# Tuning an antibody Fv against an Acetobacter DUF3850 protein

The target is a DUF3850 domain-containing protein from Acetobacter: MEHPSRREGVRHKLKIKPSYFAALKRGEKTCEIRLNDRDYRVGDVLDFAPIRDDGTYTGEVATYGVSHVLKDFEGLAEGYVALSLR

The starting binder is an antibody Fv: VH: QVQLVQSGGGVVQPRRSLRLSCAASGFTLSKYAMHWVRQAPGKGLEWVAVINPIQDEIYYADSVKGRFTVSRDNSKNTLYLQMNSLRAEDTSVYYCARGYYVYRPGSNPNNFFETWGQGTLVTVSS VL: QPVLTQPPSASGSPGQRVTISCSGSSSKIGLIRINWYQQLPGTAPKLLIYSNNKRPSGVPDRFSGSKSGTSASLAISGLQSEDEAVYYCAAPDLSLSDTPVFGGGTKLTVL

The predicted pose of the binder on its target:
Amino acid sequence: MEHPSRREGVRHKLKIKPSYFAALKRGEKTCEIRLNDRDYRVGDVLDFAPIRDDGTYTGEVATYGVSHVLKDFEGLAEGYVALSLR
Amino acid sequence: QVQLVQSGGGVVQPRRSLRLSCAASGFTLSKYAMHWVRQAPGKGLEWVAVINPIQDEIYYADSVKGRFTVSRDNSKNTLYLQMNSLRAEDTSVYYCARGYYVYRPGSNPNNFFETWGQGTLVTVSS
Amino acid sequence: QPVLTQPPSASGSPGQRVTISCSGSSSKIGLIRINWYQQLPGTAPKLLIYSNNKRPSGVPDRFSGSKSGTSASLAISGLQSEDEAVYYCAAPDLSLSDTPVFGGGTKLTVL
Repeated sequence: MEHPSRREGVRHKLKIKPSYFAALKRGEKTCEIRLNDRDYRVGDVLDFAPIRDDGTYTGEVATYGVSHVLKDFEGLAEGYVALSLR
Repeated sequence: QVQLVQSGGGVVQPRRSLRLSCAASGFTLSKYAMHWVRQAPGKGLEWVAVINPIQDEIYYADSVKGRFTVSRDNSKNTLYLQMNSLRAEDTSVYYCARGYYVYRPGSNPNNFFETWGQGTLVTVSS
Repeated sequence: QPVLTQPPSASGSPGQRVTISCSGSSSKIGLIRINWYQQLPGTAPKLLIYSNNKRPSGVPDRFSGSKSGTSASLAISGLQSEDEAVYYCAAPDLSLSDTPVFGGGTKLTVL
């Protein structure tokens, strides 16, 4: 019997610095730390859009899955999560 | 000079439609998030809608969902607000604004408007 | 959605210092950057303070912002008659692509 708390993954649209976006695309950045304002869960999908400091969008988008959520961890500021990306 | 110039306002009866225009100069409108903000007479500011440059991602305030449509024409560097099924409570000065979005990991996100249009009055009256 | 509460009015005499408060309805305002807008009568809003305490180019340093806990403040020193305006605080709505939520506005009267 399937666990009753399972839900379909939610797609989140997020903004990111272009340098961090480039690191994501290179496979160097595999973790994202954010305020848990959207109740991130394993199986959710993150669409990242890079935005420059002057407010311009680069026009790129990259999509990553959430494979793990670390929360309520002493090394994180209250309300923040670390998201493992795949 | 960075500038937003608005047009298209007026007096209109309830349940009718009106389209507002916001022409940009001094910058490429399609590279920025562009917003509509309104202000009813004697009242505060209310955010209405945004169009983001990424695949025309669009969000609306609940008060206008299903009735208002944001669009842009990149060849004319112009933002539009199509307002359908107008109601008396839509009576406002409508502003367009260019958004700045700042996010750094480990800090709070921010979004603010440094460039505003001059405002266009829409009056919905029987 | 966050609710931002401002006093509906404030007043001061020329040369005085006035402080306008902005308080959030939840602990999330303590995690969100506050922006301030000035609206002179019959004009579009103008960005006055962004990210709690930063001034855009062209805004005099007699305008300052601060934030502590769930409360933010705009301070205007050396008050001038042209400062008579409505002042709005704003914060991003994280549930709606960080679009702004505005406070109700504070009408400043210069006596």

Numbering is sequential along each chain, and binder residues are marked heavy or light. All structures here are computer models, and all binding outcomes are predicted from them rather than measured.

Initially, CDR-H1 and CDR-H2 gather around the loop carrying target Tyr57. CDR-H3 reaches across target Lys15, Lys17 and Ile51, while the light chain meets target Lys15, Leu35 and Asp37.

## Variant 1

The mutations are heavy Tyr100Ser, Tyr103Asn and Arg104Phe, with light Ser97Thr. The old tyrosines rest on target Asp54 and Arg34, respectively. The arginine pairs with target Asp53 near the like-charged Lys17, and the serine hydrogen-bonds to target Lys15.

Under these mutations, predicted affinity moves downward, so the starting design stays. No reliable pose emerges, but losing aromatic packing and a salt bridge may outweigh any relief from repulsion.

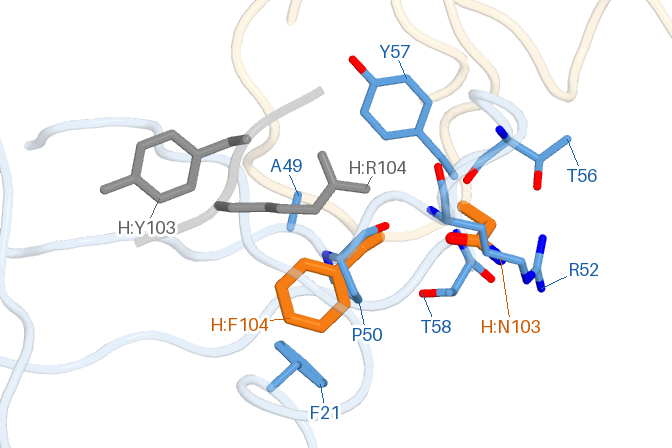
Heavy Tyr103Asn and Arg104Phe are overlaid on the earlier pose, with old side chains gray, new ones orange, and target residues, including Arg52 and Tyr57, blue. The close-ups each come from a single predicted structure, whose polar contacts are dashed; the text goes by what most predictions agree on, which may be fewer bonds.

## Variant 2

This variant combines heavy Asn52Ser, Ile54Val and Tyr101Asp. The asparagine grazes target Tyr57, the isoleucine covers target Ala49, Tyr57 and Val61, and the tyrosine lies against target Lys15 and Ile51.

With these in place, the binder is predicted to outperform the starting design, and all three carry forward. Heavy Asp101 keeps its neighbours and adds a salt bridge to target Lys15, while heavy Val54 loses target Val61 and heavy Ser52 has no stable contact. The charge pair plausibly helps, though its effect is not isolated.

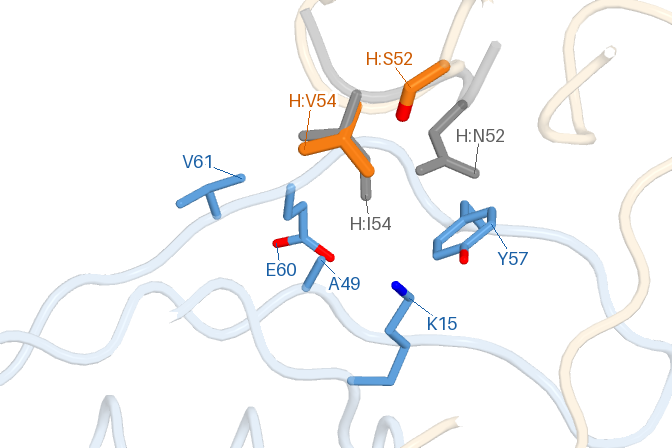
Heavy Ile54Val and Asn52Ser appear with target Ala49, Tyr57 and Val61.

## Variant 3

Heavy Val54Ile changes a residue touching target Ala49 and Tyr57, and light Leu31Tyr changes one touching target Asp37.

Predicted binding goes down, and variant 2 stays. The pose is uncertain, so the contacts cannot tell us which larger side chain is responsible.

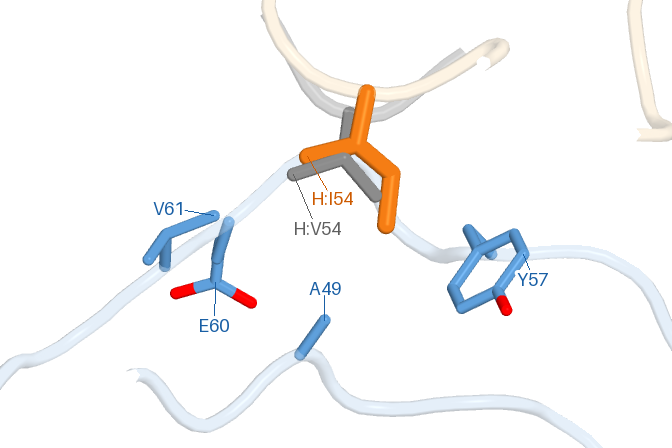
Heavy Val54Ile is shown with target Ala49, Tyr57 and Val61.

## Variant 4

Heavy Tyr59Leu, Tyr100Gly and Pro109Val join light Asp98Ile. Heavy Tyr59 hydrogen-bonds to target Lys13, heavy Tyr100 meets target Asp54, and heavy Pro109 meets target Lys15. Light Asp98 forms salt bridges with target Lys15 and Arg38.

The predicted change in binding is a large decrease, and the set is dropped. The model cannot place this binder reliably. Removing polar partners from the target's basic residues is one likely cost.

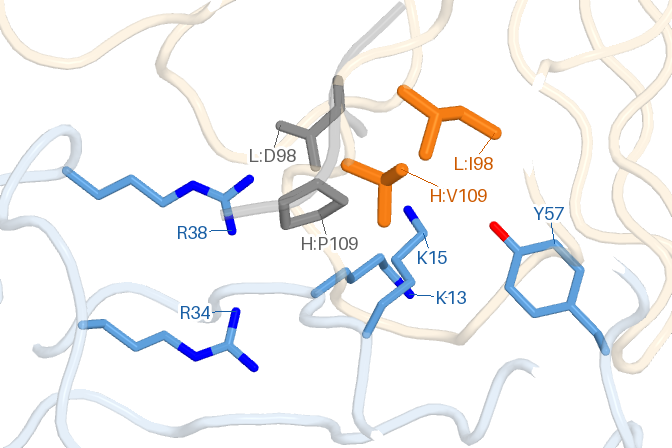
Light Asp98Ile and heavy Pro109Val are overlaid on the earlier pose beside target Lys15 and Arg38.

## Variant 5

Light Leu31Arg and Leu94Tyr replace two leucines that touch target Asp37. The second also reaches target Arg38.

Under this pair, computed affinity falls, and neither is kept. Without a dependable pose, crowding by the larger side chains is only a guess.

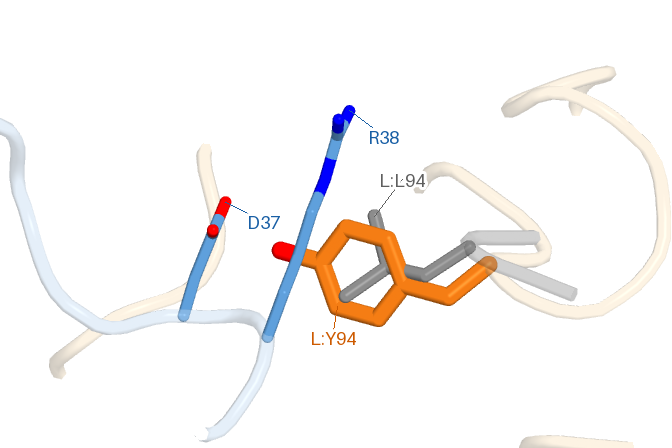
Light Leu94Tyr is overlaid on the earlier pose beside target Asp37 and Arg38.

## Variant 6

Heavy Tyr32Arg, Ser107Pro and Asn108Arg accompany light Asp98Glu. The tyrosine covers target Gly55 and Thr56, and the serine brushes target Arg34. The asparagine hydrogen-bonds to target Arg34, Asp37 and the Leu35 backbone, while the aspartate pairs with target Lys15 and Arg38.

With these in place, the binder is predicted to fall far short of the best design so far. Its placement is unresolved, but a long, positive arginine probably cannot reproduce the asparagine's compact hydrogen bonding.

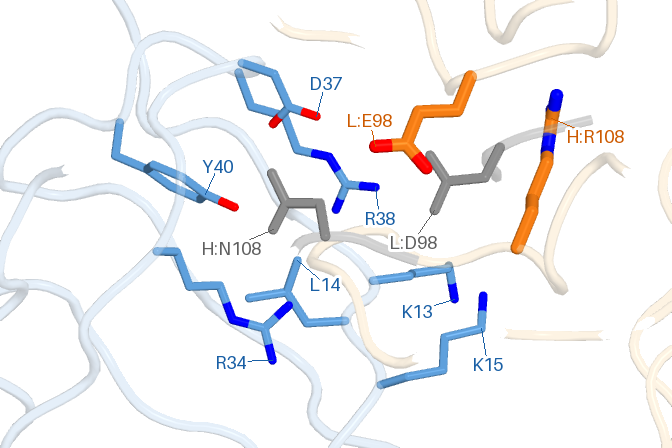
Heavy Asn108Arg and light Asp98Glu are overlaid on the earlier pose near target Lys15, Arg34, Asp37 and Arg38.

## Variant 7

The mutations are heavy Ala33Pro, Pro53Gly and Ser107Arg, with light Lys28Ser. Heavy Pro53 sits against target Tyr57. The other contacts are glancing: the alanine with target Tyr57, the serine with target Arg34, and the lysine with target Asp37 and Asp39.

Predicted binding goes down sharply, and nothing carries forward. No trustworthy pose results. Proline and glycine changes alter backbone freedom, so the loops around target Tyr57 may lose their shape.

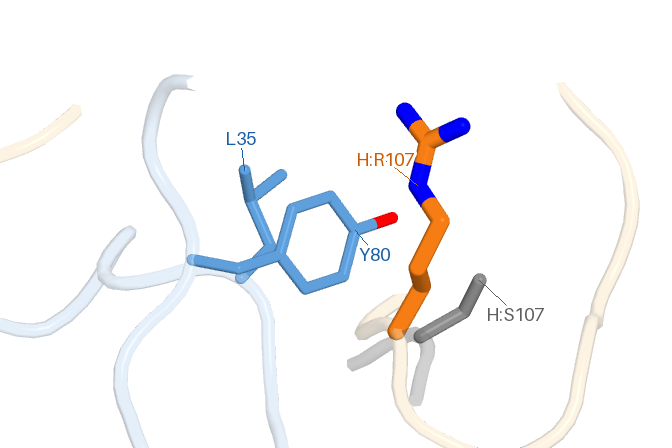
Heavy Ser107Arg appears with target Leu35 and Tyr80.

## Variant 8

Heavy Tyr100Trp and Asp101Thr come with light Ser97Asp. Beforehand, the tyrosine touches target Asp54, the aspartate engages target Lys15 and Ile51, and the serine skims target Lys13.

Predicted binding is essentially unchanged, so variant 2 stays. Heavy Trp100 extends to target Gly55, and heavy Thr101 trades its salt bridge for a hydrogen bond to target Tyr57. Light Asp97 pairs with target Lys15 as light Asp98 releases it. These exchanges may roughly cancel.

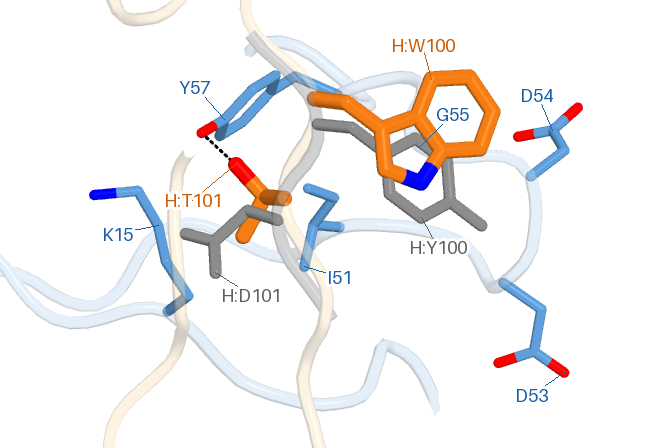
Heavy Asp101Thr and Tyr100Trp are shown with target Lys15, Ile51, Asp54 and Tyr57.

## Variant 9

Heavy Val54Ile, Gln55Ala and Asn108His join light Gly30Ala. The valine meets target Ala49 and Tyr57, the glutamine meets target Val61, and the asparagine hydrogen-bonds to target Arg34, Leu35 and Asp37. The glycine has no regular partner.

Under these mutations, modelled affinity drops steeply, and the set is discarded. The new contacts are uncertain. A second loss involving heavy Asn108 suggests that its hydrogen bonds matter, although neither variant changes it alone.

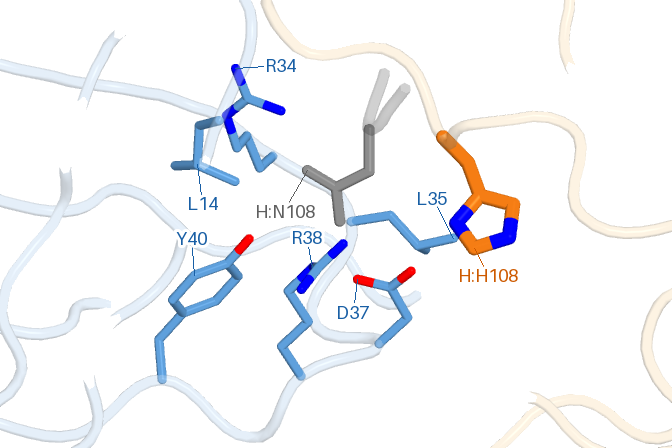
Heavy Asn108His appears with target Arg34, Leu35 and Asp37.

## Variant 10

This variant carries heavy Val54Met, Tyr103Val, Pro105Phe and Ser107Glu. The tyrosine spans target Lys15, Ile16, Lys17 and Ile51, and the proline rests on target Tyr20. The valine contacts target Ala49 and Tyr57, while the serine just reaches target Arg34.

With these in place, the binder is expected to underperform variant 2. No pose is convincing, but the changes may spoil the fit of CDR-H3.

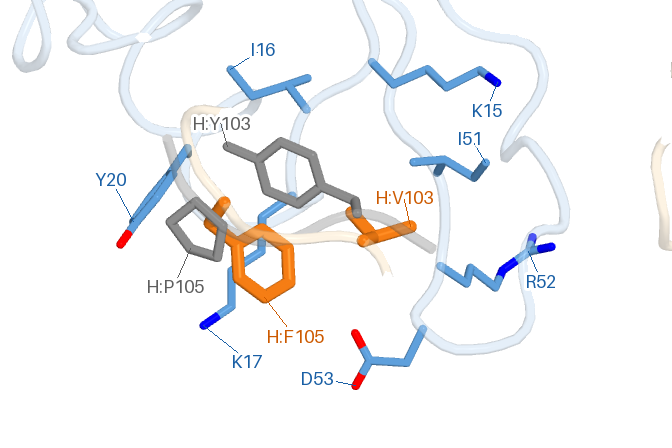
Heavy Tyr103Val and Pro105Phe are shown with target Lys15, Lys17, Tyr20 and Ile51.

## Variant 11

Heavy Pro109Phe and Asn111Asp accompany light Leu94Ile and Asp98Gln. The proline touches target Lys15, and the asparagine grazes target Lys15 and Tyr57. The leucine lies on target Asp37 and Arg38, and the aspartate bridges target Lys15 and Arg38.

Computed binding goes down, leaving variant 2 ahead. The model settles on no clear arrangement. Neutralizing light Asp98 may contribute, though variant 6 retains that charge and also loses.

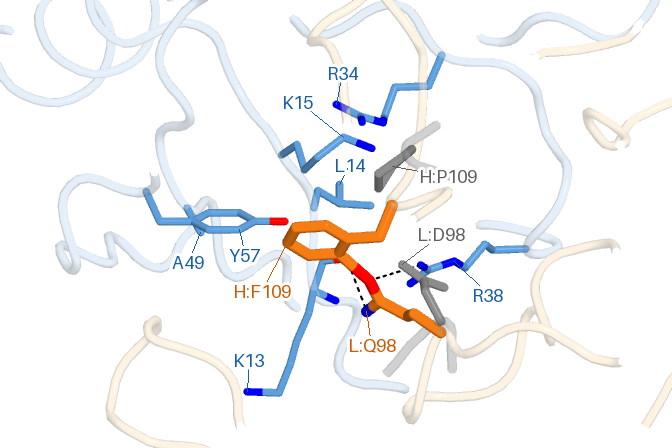
Heavy Pro109Phe and light Asp98Gln appear with target Lys13, Lys15 and Arg38.

## Variant 12

The mutations are heavy Val54Ile, Glu57Trp and Tyr103Ile, with light Leu94Ser. The valine touches target Ala49 and Tyr57, and the glutamate pairs with target Lys13. The tyrosine covers target Lys15 through Lys17 and Ile51, and the leucine meets target Asp37 and Arg38.

The predicted change in binding is a large increase, making this the best design so far. Heavy Trp57 spreads over target Lys13, Asp47 and Ala49, while heavy Ile54 adds target Gly59 and Val61. Heavy Ile103 gains a backbone hydrogen bond with target Lys17, and light Ser94 bonds to the backbone of target Asp37.

Broader packing and new hydrogen bonds probably outweigh the lost salt bridge. Heavy Val54Ile also appears in two losing variants, so it is no guarantee of improvement.

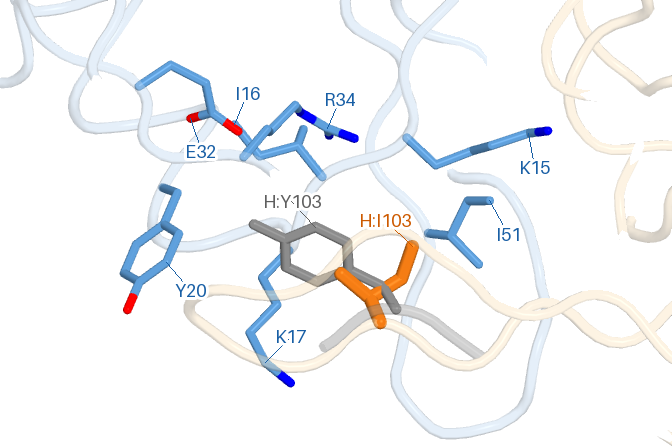
Heavy Tyr103Ile is shown with target Lys15, Ile16 and Lys17.

## Variant 13

Heavy Asp101Tyr is paired with light Leu96Asp. Heavy Asp101 now touches target Lys15 and Ile51 and hydrogen-bonds to target Tyr57. Light Leu96 makes no lasting contact.

Under this pair, predicted affinity moves strongly upward, and both carry forward. Light Asp96 forms a salt bridge with target Arg38 and backbone-mediated hydrogen bonds with target Lys13 and Lys15. Light Ser94 and Ser95 gain backbone hydrogen bonds to target Arg38, while heavy Tyr101 retains the packing. Firmer anchoring of CDR-L3 is a likely explanation, though the tyrosine may share the credit.

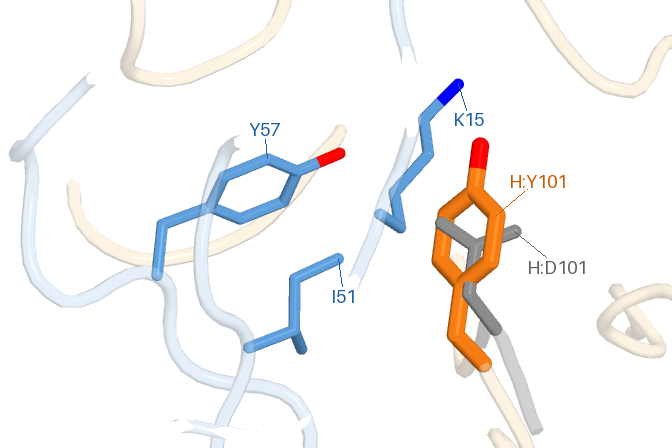
Heavy Asp101Tyr appears with target Lys15, Ile51 and Tyr57.

## Variant 14

Here the mutations are heavy Tyr32Gln and Ile54Met. The tyrosine bonds to the backbone of target Asp54 and covers target Gly55 and Thr56. The isoleucine contacts target Tyr57, Gly59 and Val61.

With both in place, the binder is predicted to underperform variant 13. Heavy Gln32 retains only target Thr56, and heavy Met54 swaps target Gly59 for Ala49. Heavy Ser52 and Tyr100 also lose contacts, suggesting a looser hold on this target loop.

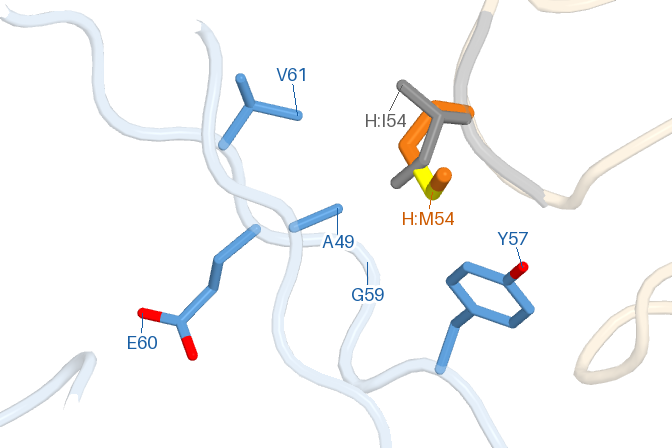
Heavy Ile54Met is shown with target Ala49, Tyr57, Gly59 and Val61.

## Variant 15

Heavy Pro53Ala and Tyr101Glu join light Ser95Asp. The proline rests on target Tyr57, the tyrosine on target Lys15 and Ile51, and the serine makes a backbone hydrogen bond with target Arg38.

Expected binding goes down markedly, and variant 13 stays. With no secure pose, lost ring packing is a tentative explanation. Adding acids near basic target residues is evidently not enough.

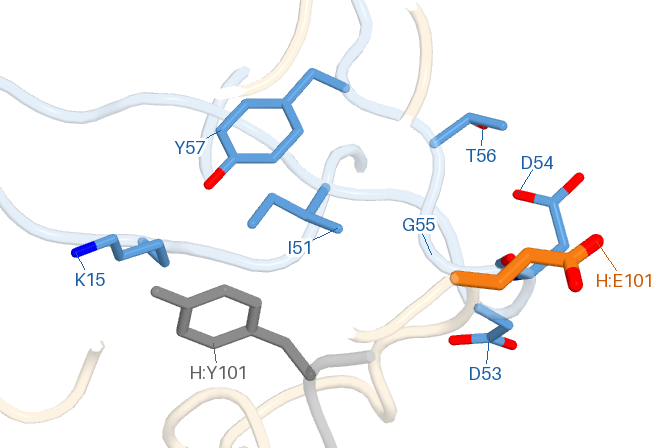
Heavy Tyr101Glu is overlaid on the earlier pose near target Lys15, Ile51 and Tyr57.

## Variant 16

Heavy Ile54Leu and Tyr101Val come with light Ile29Ser and Asp96Glu. Heavy Ile54 contacts target Tyr57, Gly59 and Val61, and heavy Tyr101 contacts target Lys15 and Ile51. Light Ile29 brushes target Asp37, while light Asp96 holds target Lys13, Lys15 and Arg38.

The predicted change in binding is a large decrease, and the set is dropped. The binder shifts, none of the new residues keeps a stable contact, and light Ser94 and Ser95 lose their bonds to target Arg38. Side-chain shape and length may matter here even when chemistry is conserved.

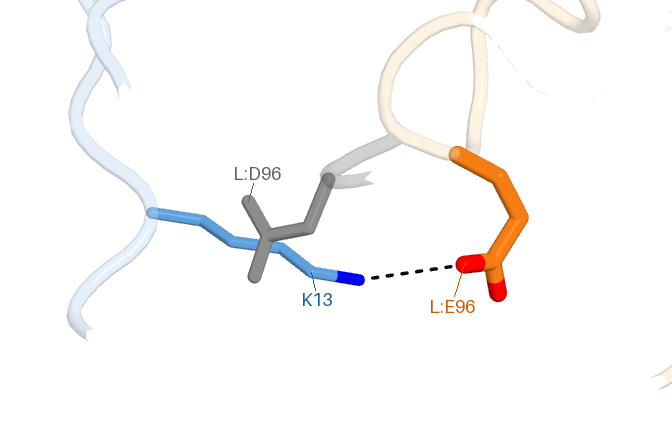
Light Asp96Glu appears with target Lys13, with the earlier binder overlaid on the new pose.

## What the predictions favor

The best design overall is variant 13: VH: QVQLVQSGGGVVQPRRSLRLSCAASGFTLSKYAMHWVRQAPGKGLEWVAVISPIQDWIYYADSVKGRFTVSRDNSKNTLYLQMNSLRAEDTSVYYCARGYYVIRPGSNPNNFFETWGQGTLVTVSS VL: QPVLTQPPSASGSPGQRVTISCSGSSSKIGLIRINWYQQLPGTAPKLLIYSNNKRPSGVPDRFSGSKSGTSASLAISGLQSEDEAVYYCAAPDSSDSDTPVFGGGTKLTVL

It carries heavy Asn52Ser, Glu57Trp and Tyr103Ile, plus light Leu94Ser and Leu96Asp. Its interface is modelled with confidence, and its predicted binding is far better than the starting design's.

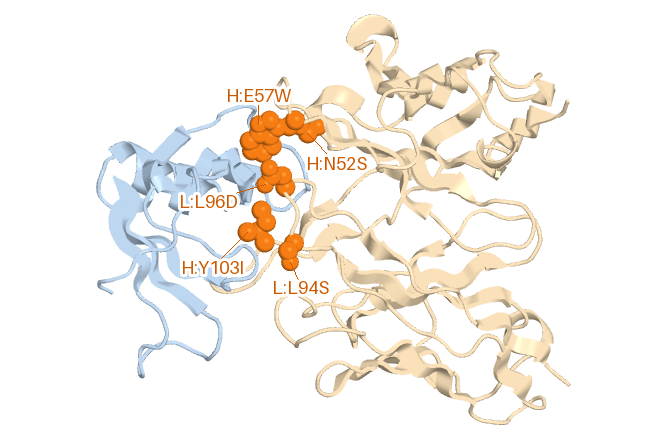
The final complex shows the target in pale blue and the binder in pale orange, with side chains changed from the start as orange spheres.

Because mutations always come in groups, preferences at single positions are inferences. On the heavy chain, the predictions favor aromatic and hydrophobic packing: Tyr32, Pro53 and Ile54 around the target's Tyr57 loop, Trp57 over target Lys13 and Ala49, and Ile103 and Pro105 along target Lys15 to Tyr20. Heavy position 101 covers target Ile51 with tyrosine, though aspartate and threonine serve in other backgrounds.

Near target Lys15, Asp37 and Arg38, the predictions favor short polar side chains: heavy Asn108 and light Ser94 for hydrogen bonds, and light Asp96 and Asp98 for salt bridges. They argue against lengthening or neutralizing those aspartates, adding bulk near target Asp37, and removing the rings that cradle the target's Tyr57 loop.